# Side-chain swaps in a nanobody against arsenate reductase

The target was a glutaredoxin-type arsenate reductase from Bacteroidota, possibly one domain of the full protein. The site centred on a hydrophobic helical patch bordered by charged residues, loops and a strand.

Target sequence: MIIYYNPRCSKCREAKELLEDNKCDFEIRDYLSIPPSKKEIKDLLDKLGVLAYDIIRKKESLFLEKYSDKKYTNTQWIKILSENPILMERPIVVDGEKAVVGRPPVLILDLLNRSKRKK

Starting nanobody sequence: QVQLQESGGGLVQPGGSLRLSCAASGFTVKDYLMSWVRQAPGEGREWVSTITRHGGRTYYADSVEGRFTIARDNVKNTLYLLMDSLKSDDTAVYYCARPGDDSTKGGFGYWGQGTQVTVSS

Structure prediction before any mutation:
Amino acid sequence: MIIYYNPRCSKCREAKELLEDNKCDFEIRDYLSIPPSKKEIKDLLDKLGVLAYDIIRKKESLFLEKYSDKKYTNTQWIKILSENPILMERPIVVDGEKAVVGRPPVLILDLLNRSKRKK
Amino acid sequence: QVQLQESGGGLVQPGGSLRLSCAASGFTVKDYLMSWVRQAPGEGREWVSTITRHGGRTYYADSVEGRFTIARDNVKNTLYLLMDSLKSDDTAVYYCARPGDDSTKGGFGYWGQGTQVTVSS
């Protein structure tokens, strides 16, 4: 289990606390310090079942200044996210082949009961 | 088929109490993460409370913590929201919700029709 995490985001801190309270083993993905590659973002989008535009933080000043009036393909939005990780919505929790955007944070708990069944 | 039907809303004075019910069919309530979400006039939807599967931990938005209690009755397959110390800011349509199989578009996949709660003097 992996959490895409920004410690300055209250929803990320709430999501991390929820995982700890449920005794989950998880890794912190510091996506702002080590930006995800285009491949990592594409794999993440496949697990979420959404397009890159759906996980863009559209109130972020960078988006409003440079991207809000532009039309791009999904491949182009993936590249933009890889180059500008501040634009990526968070938290995102990944468990195997599934992922959830934790907004509200309690939605991440939907991963736990299905992914913990014996294999 | 999955269905959710809310009831128990009404007009109440500030400081009053209500109990909302959500009758579920097509699935077993205890096997799912279940939530209450509300929508005030002209506002977006606001998450209120969540109860987890089975033995159930409960979670509340800051705005309702200490006043609202989420519960379920596994025999009746029903979710409840017990609301105490109601304020005018609690006026909204209240929905019960369940995660869909498609995890992230719109947050929750299944919704009821809602029940109106109105708090006014």

All structures and outcomes here were computed, and no affinity was measured. Residues are numbered sequentially along each chain, not by an antibody scheme. Each variant was compared with the baseline, the best design up to that point.

## The helical patch and neighbouring loop

The CDR1 swap L33Y made the nanobody far less likely to bind, by the model. Binder L33 had rested against target L109, and the variant could not be placed reliably. A larger, hydroxyl-bearing ring may fit poorly where two leucines met.

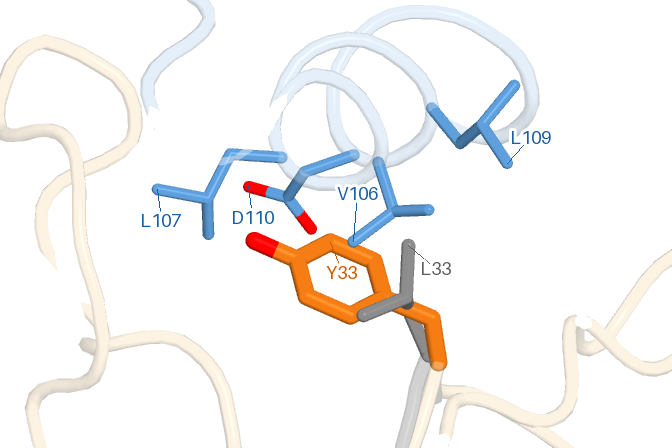
L33Y laid onto the baseline pose near target V106, L107, L109 and D110, with the old side chain gray, the new one orange and target residues blue. These views use one predicted model apiece and draw its polar contacts as dashes; the text counts only contacts that most of the models share.

With G107Y in CDR3, predicted binding became far less likely. Binder G107 had only grazed target L107, and the variant had no dependable pose. Glycine may be needed here for its small size or its backbone freedom.

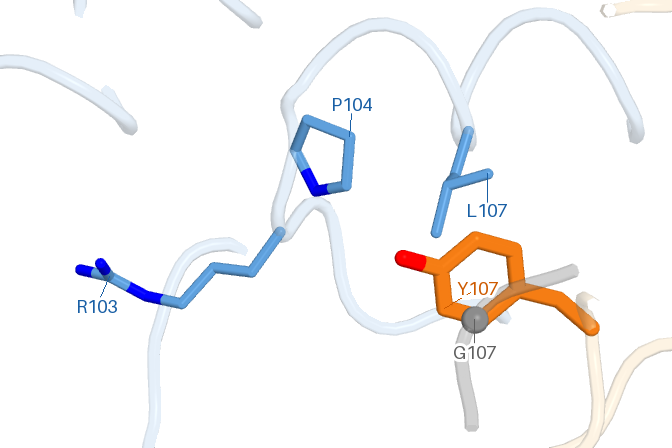
G107Y beside target R103, P104 and L107.

The model judged T104I, also in CDR3, less likely to bind. Binder T104 had hydrogen-bonded to the backbone of target L48 and leaned on target V100. Isoleucine keeps the branching but lacks the hydroxyl, a plausible cost, although its pose was too uncertain to confirm this.

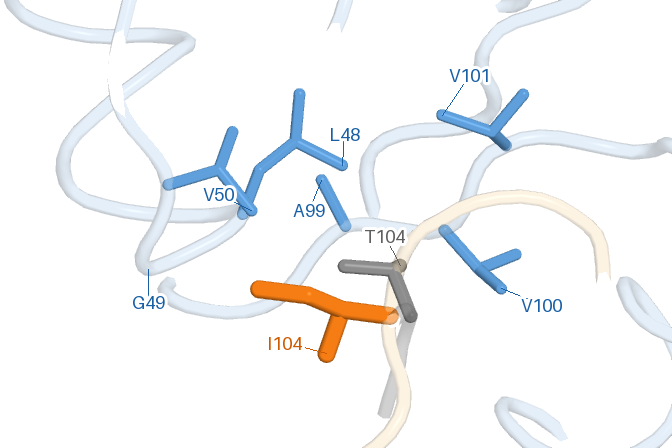
T104I with target L48 to V50 and A99 to V101.

P99I in CDR3 left the nanobody far less likely to bind in the prediction. Binder P99 had sat against target D110, and no trustworthy pose emerged for the variant. Proline restricts the backbone and may have helped shape the base of the loop.

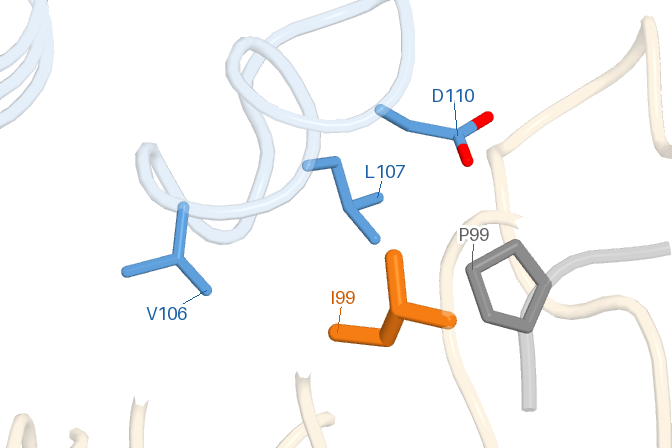
P99I near target V106, L107 and D110.

The CDR2 variant Y59D was far less likely to bind, by the model. Binder Y59 had covered target L18, V106 and L109. The variant's placement was uncertain, but a short, charged aspartate would presumably be a poor partner for these hydrophobic residues. The starting design remained the baseline.

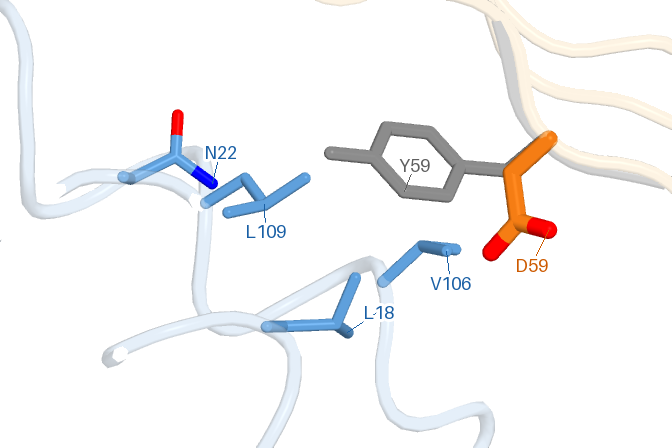
Y59D laid onto the baseline pose, with target L18, N22, V106 and L109.

## The edges of the site

S103G in CDR3 made modelled binding more likely and was carried forward. Binder S103 had hydrogen-bonded to the backbone of target A99, whereas glycine only brushed target L48 and A99. These contacts did not explain the gain; added flexibility may have let the loop settle more comfortably.

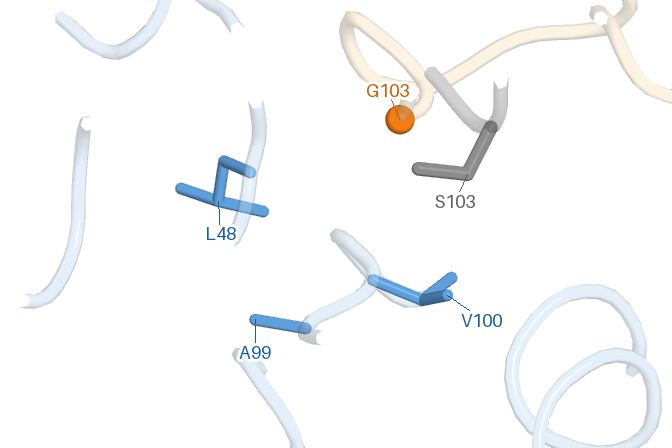
S103G beside target L48, A99 and V100.

The model rated G55K in CDR2 more likely to bind, and it joined the baseline. Binder G55 had no consistent partner, while the lysine lightly touched target N113. Binder R53 also ceased to lie near target R114, so reduced repulsion between the arginines may have contributed.

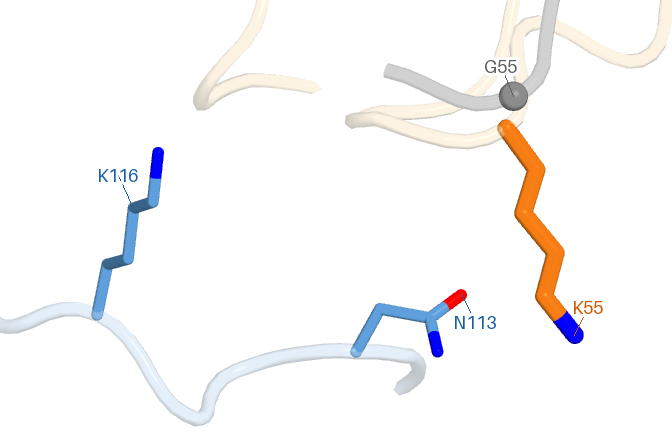
G55K with target N113 and K116.

T104H left the predicted likelihood of binding about the same, and threonine stayed. In this baseline, binder T104 only skimmed target L48, G49 and V50. Histidine lay against target V100 and formed backbone-to-backbone hydrogen bonds with target L48 and V101, while binder G107 formed one with target R103. The added bonds brought no evident benefit, perhaps because polar groups must give up water to make them.

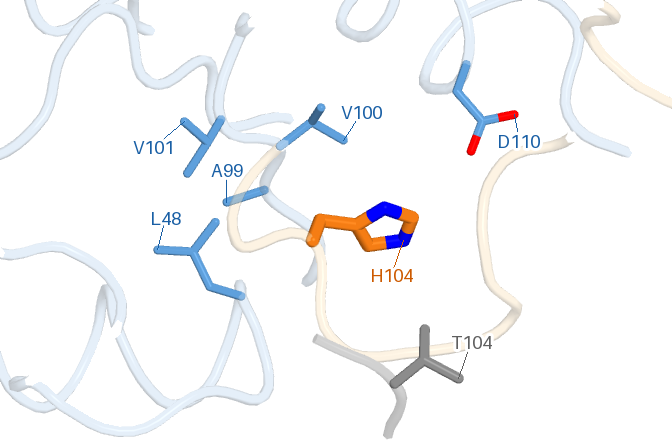
T104H with the old binder laid onto the new pose, near target L48, A99, V100, V101 and D110.

With G106L in CDR3, the nanobody was more likely to bind, by the model, and the swap was kept. Binder G106 had scarcely reached target V50, but leucine nestled against target V50, D54 and V101. Burial against the valines probably supplied the gain, which came even though binder R53 again lay near target R114.

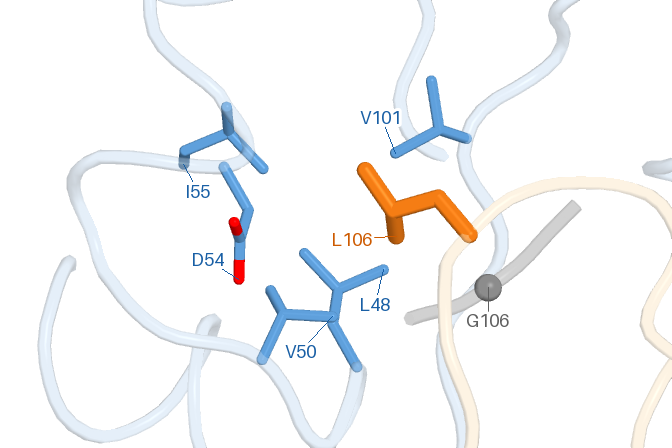
G106L among target L48, V50, D54, I55 and V101.

## The helical face

L33Y, repeated on the updated baseline, was again predicted to be far less likely to bind. Binder L33 now contacted target D110 as well as L109, and the tyrosine variant still lacked a reliable pose. The same result in both backgrounds suggested a local limit on side-chain size or shape.

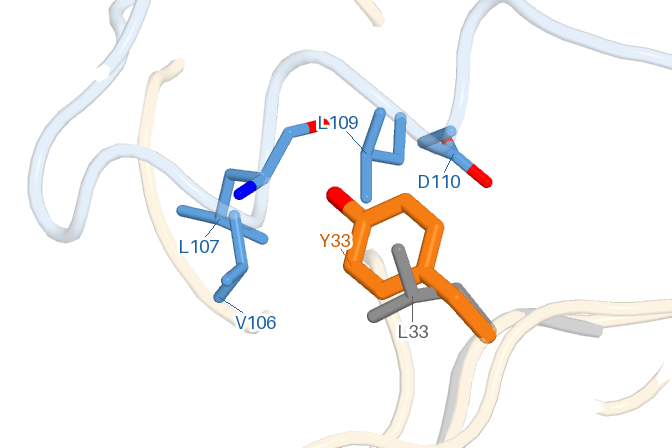
L33Y laid onto the updated baseline pose, with target V106, L107, L109 and D110.

Repeating P99I likewise made binding far less likely in the model. Isoleucine retained proline's contacts with target L107 and D110, and binder L33 gained one with target L107, but binder R53 lost its hydrogen bond to the backbone of target L112. Such modest changes did not readily explain so large a drop, which may instead reflect the loss of proline's backbone constraint.

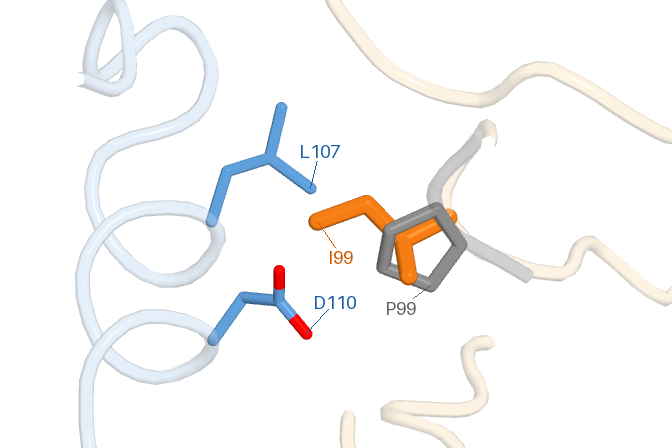
P99I against target L107 and D110.

By the model, G107I was far less likely to bind. Binder G107 still made only glancing contact with target L107, and the variant could not be positioned with confidence. Both an aromatic and an aliphatic replacement had now fared badly, consistent with a tight space or a glycine-dependent turn.

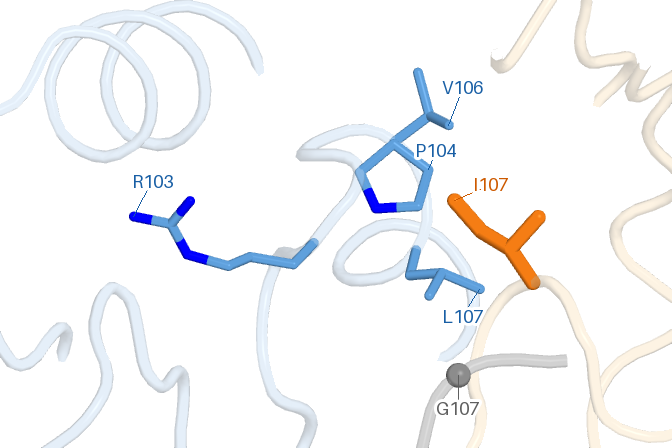
G107I laid onto the baseline pose near target R103, P104, V106 and L107.

Y59F made predicted binding far less likely, so the baseline again stood. Binder Y59 now hydrogen-bonded to target N22 while covering target L18, V106 and L109. Phenylalanine lacks only the hydroxyl, yet gave no dependable pose. Together with Y59D, this suggested that the position needed a ring and a polar tip in combination.

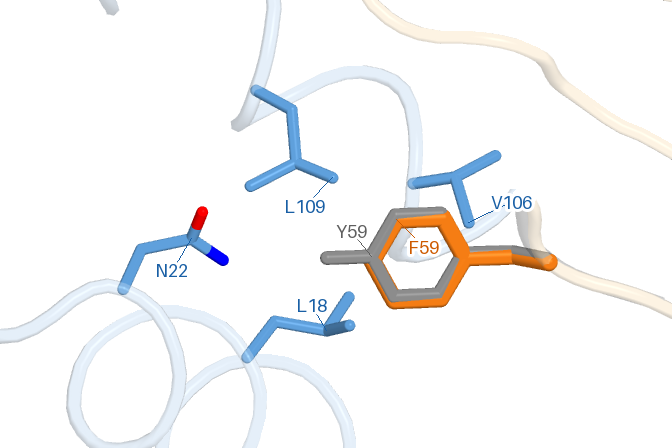
Y59F laid onto the baseline pose, with target L18, N22, V106 and L109.

## The CDR3 and CDR2 flanks

The CDR3 variant D102Y was more likely to bind, by the model, and became the baseline. Binder D102 had formed a salt bridge with target K98. Tyrosine instead lay along target D46, L48 and G49 and hydrogen-bonded to the backbone of that aspartate. This broader contact may have outweighed the salt bridge, as ion pairs often contribute little when exposed to water. Binder R53 also no longer sat close to target R114.

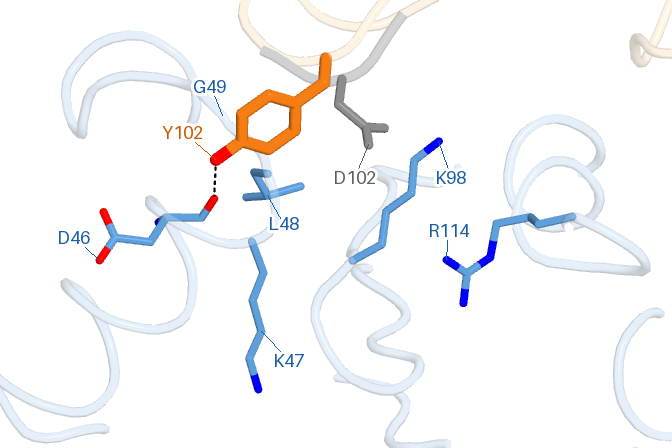
D102Y with target D46 to G49, K98 and R114.

T52Y in CDR2 rendered the nanobody far less likely to bind in the prediction and was dropped. Like threonine, the tyrosine touched target L109, and it added hydrogen bonds to the backbone of target L109 and L112. Binder Y102 also gained bonds to the backbone of target K47 and E97, plus contact with target K98. However, binder R53 lost its bond to the backbone of target D110, and both binder R53 and K55 parted from target N113. The bulky ring may have displaced neighbours whose contacts mattered more than the new ones.

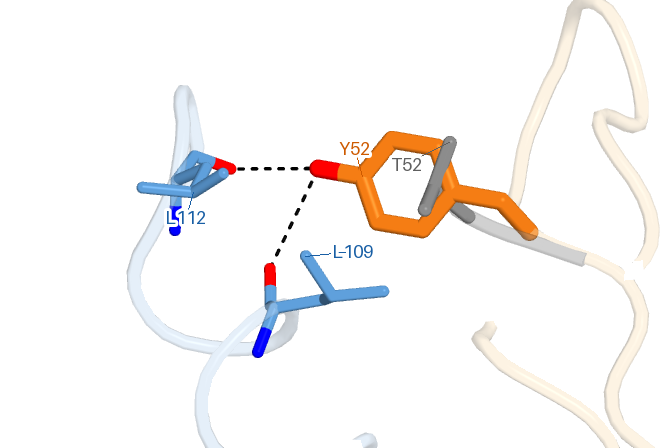
T52Y beside target L109 and L112.

The model found L106H about as likely to bind as the baseline, and leucine was retained. Histidine gave up leucine's contacts with target V50, D54 and V101 and found no lasting partner, while binder K105 came to rest against target D54. That neighbouring contact may have compensated, so leucine's packing appeared to be only one way to support this loop.

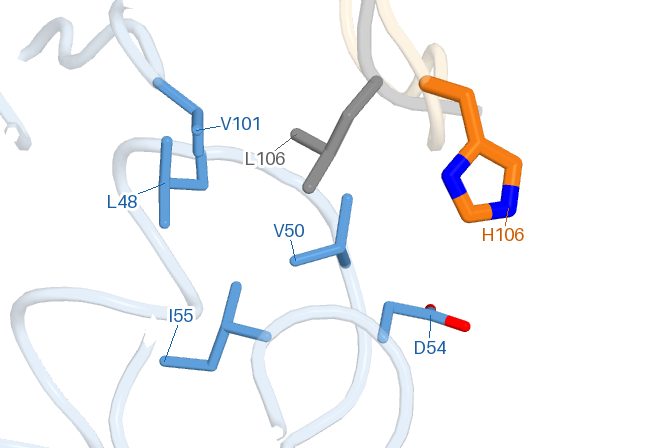
L106H near target L48, V50, D54, I55 and V101.

## The whole interface

The best design combined G55K, D102Y, S103G and G106L. By the model, it was far more likely to bind than the starting nanobody, and its interface was predicted with confidence.

Final nanobody sequence: QVQLQESGGGLVQPGGSLRLSCAASGFTVKDYLMSWVRQAPGEGREWVSTITRHKGRTYYADSVEGRFTIARDNVKNTLYLLMDSLKSDDTAVYYCARPGDYGTKLGFGYWGQGTQVTVSS

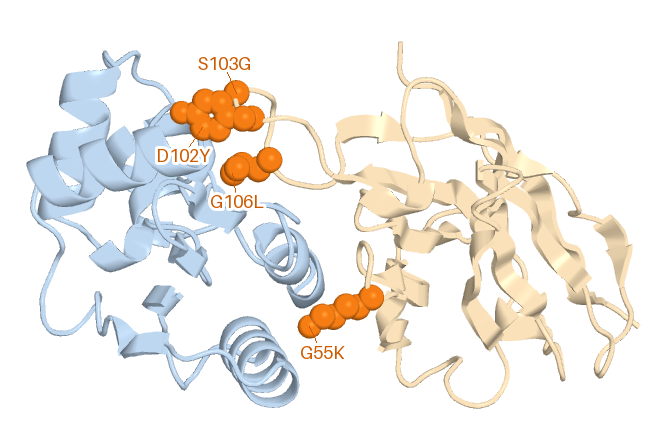
The final complex, with the target pale blue, the binder pale orange and the side chains that differ from the start as orange spheres.

The predictions favored close, largely hydrophobic coverage of the target's helical patch. This meant leucine at binder position 33 against target L109, proline at binder 99 against target L107 and D110, and tyrosine at binder 59, covering target L18, V106 and L109 while bonding to N22. Binder W47, T50 and F108 completed the cover, and binder R53 and R57 made polar contacts around target D110 and D21, respectively, although none of these was varied.

At the binder's edges, the predictions favored lysine at 55, tyrosine at 102 and glycine at 103. Leucine or histidine served about equally at 106, as did threonine or histidine at 104. The swaps to avoid were tyrosine at binder positions 33 and 52, bulk in place of binder G107, isoleucine at 99 or 104, and loss of the hydroxyl-bearing ring at 59. Extra hydrogen bonds alone did not reliably make predicted binding more likely.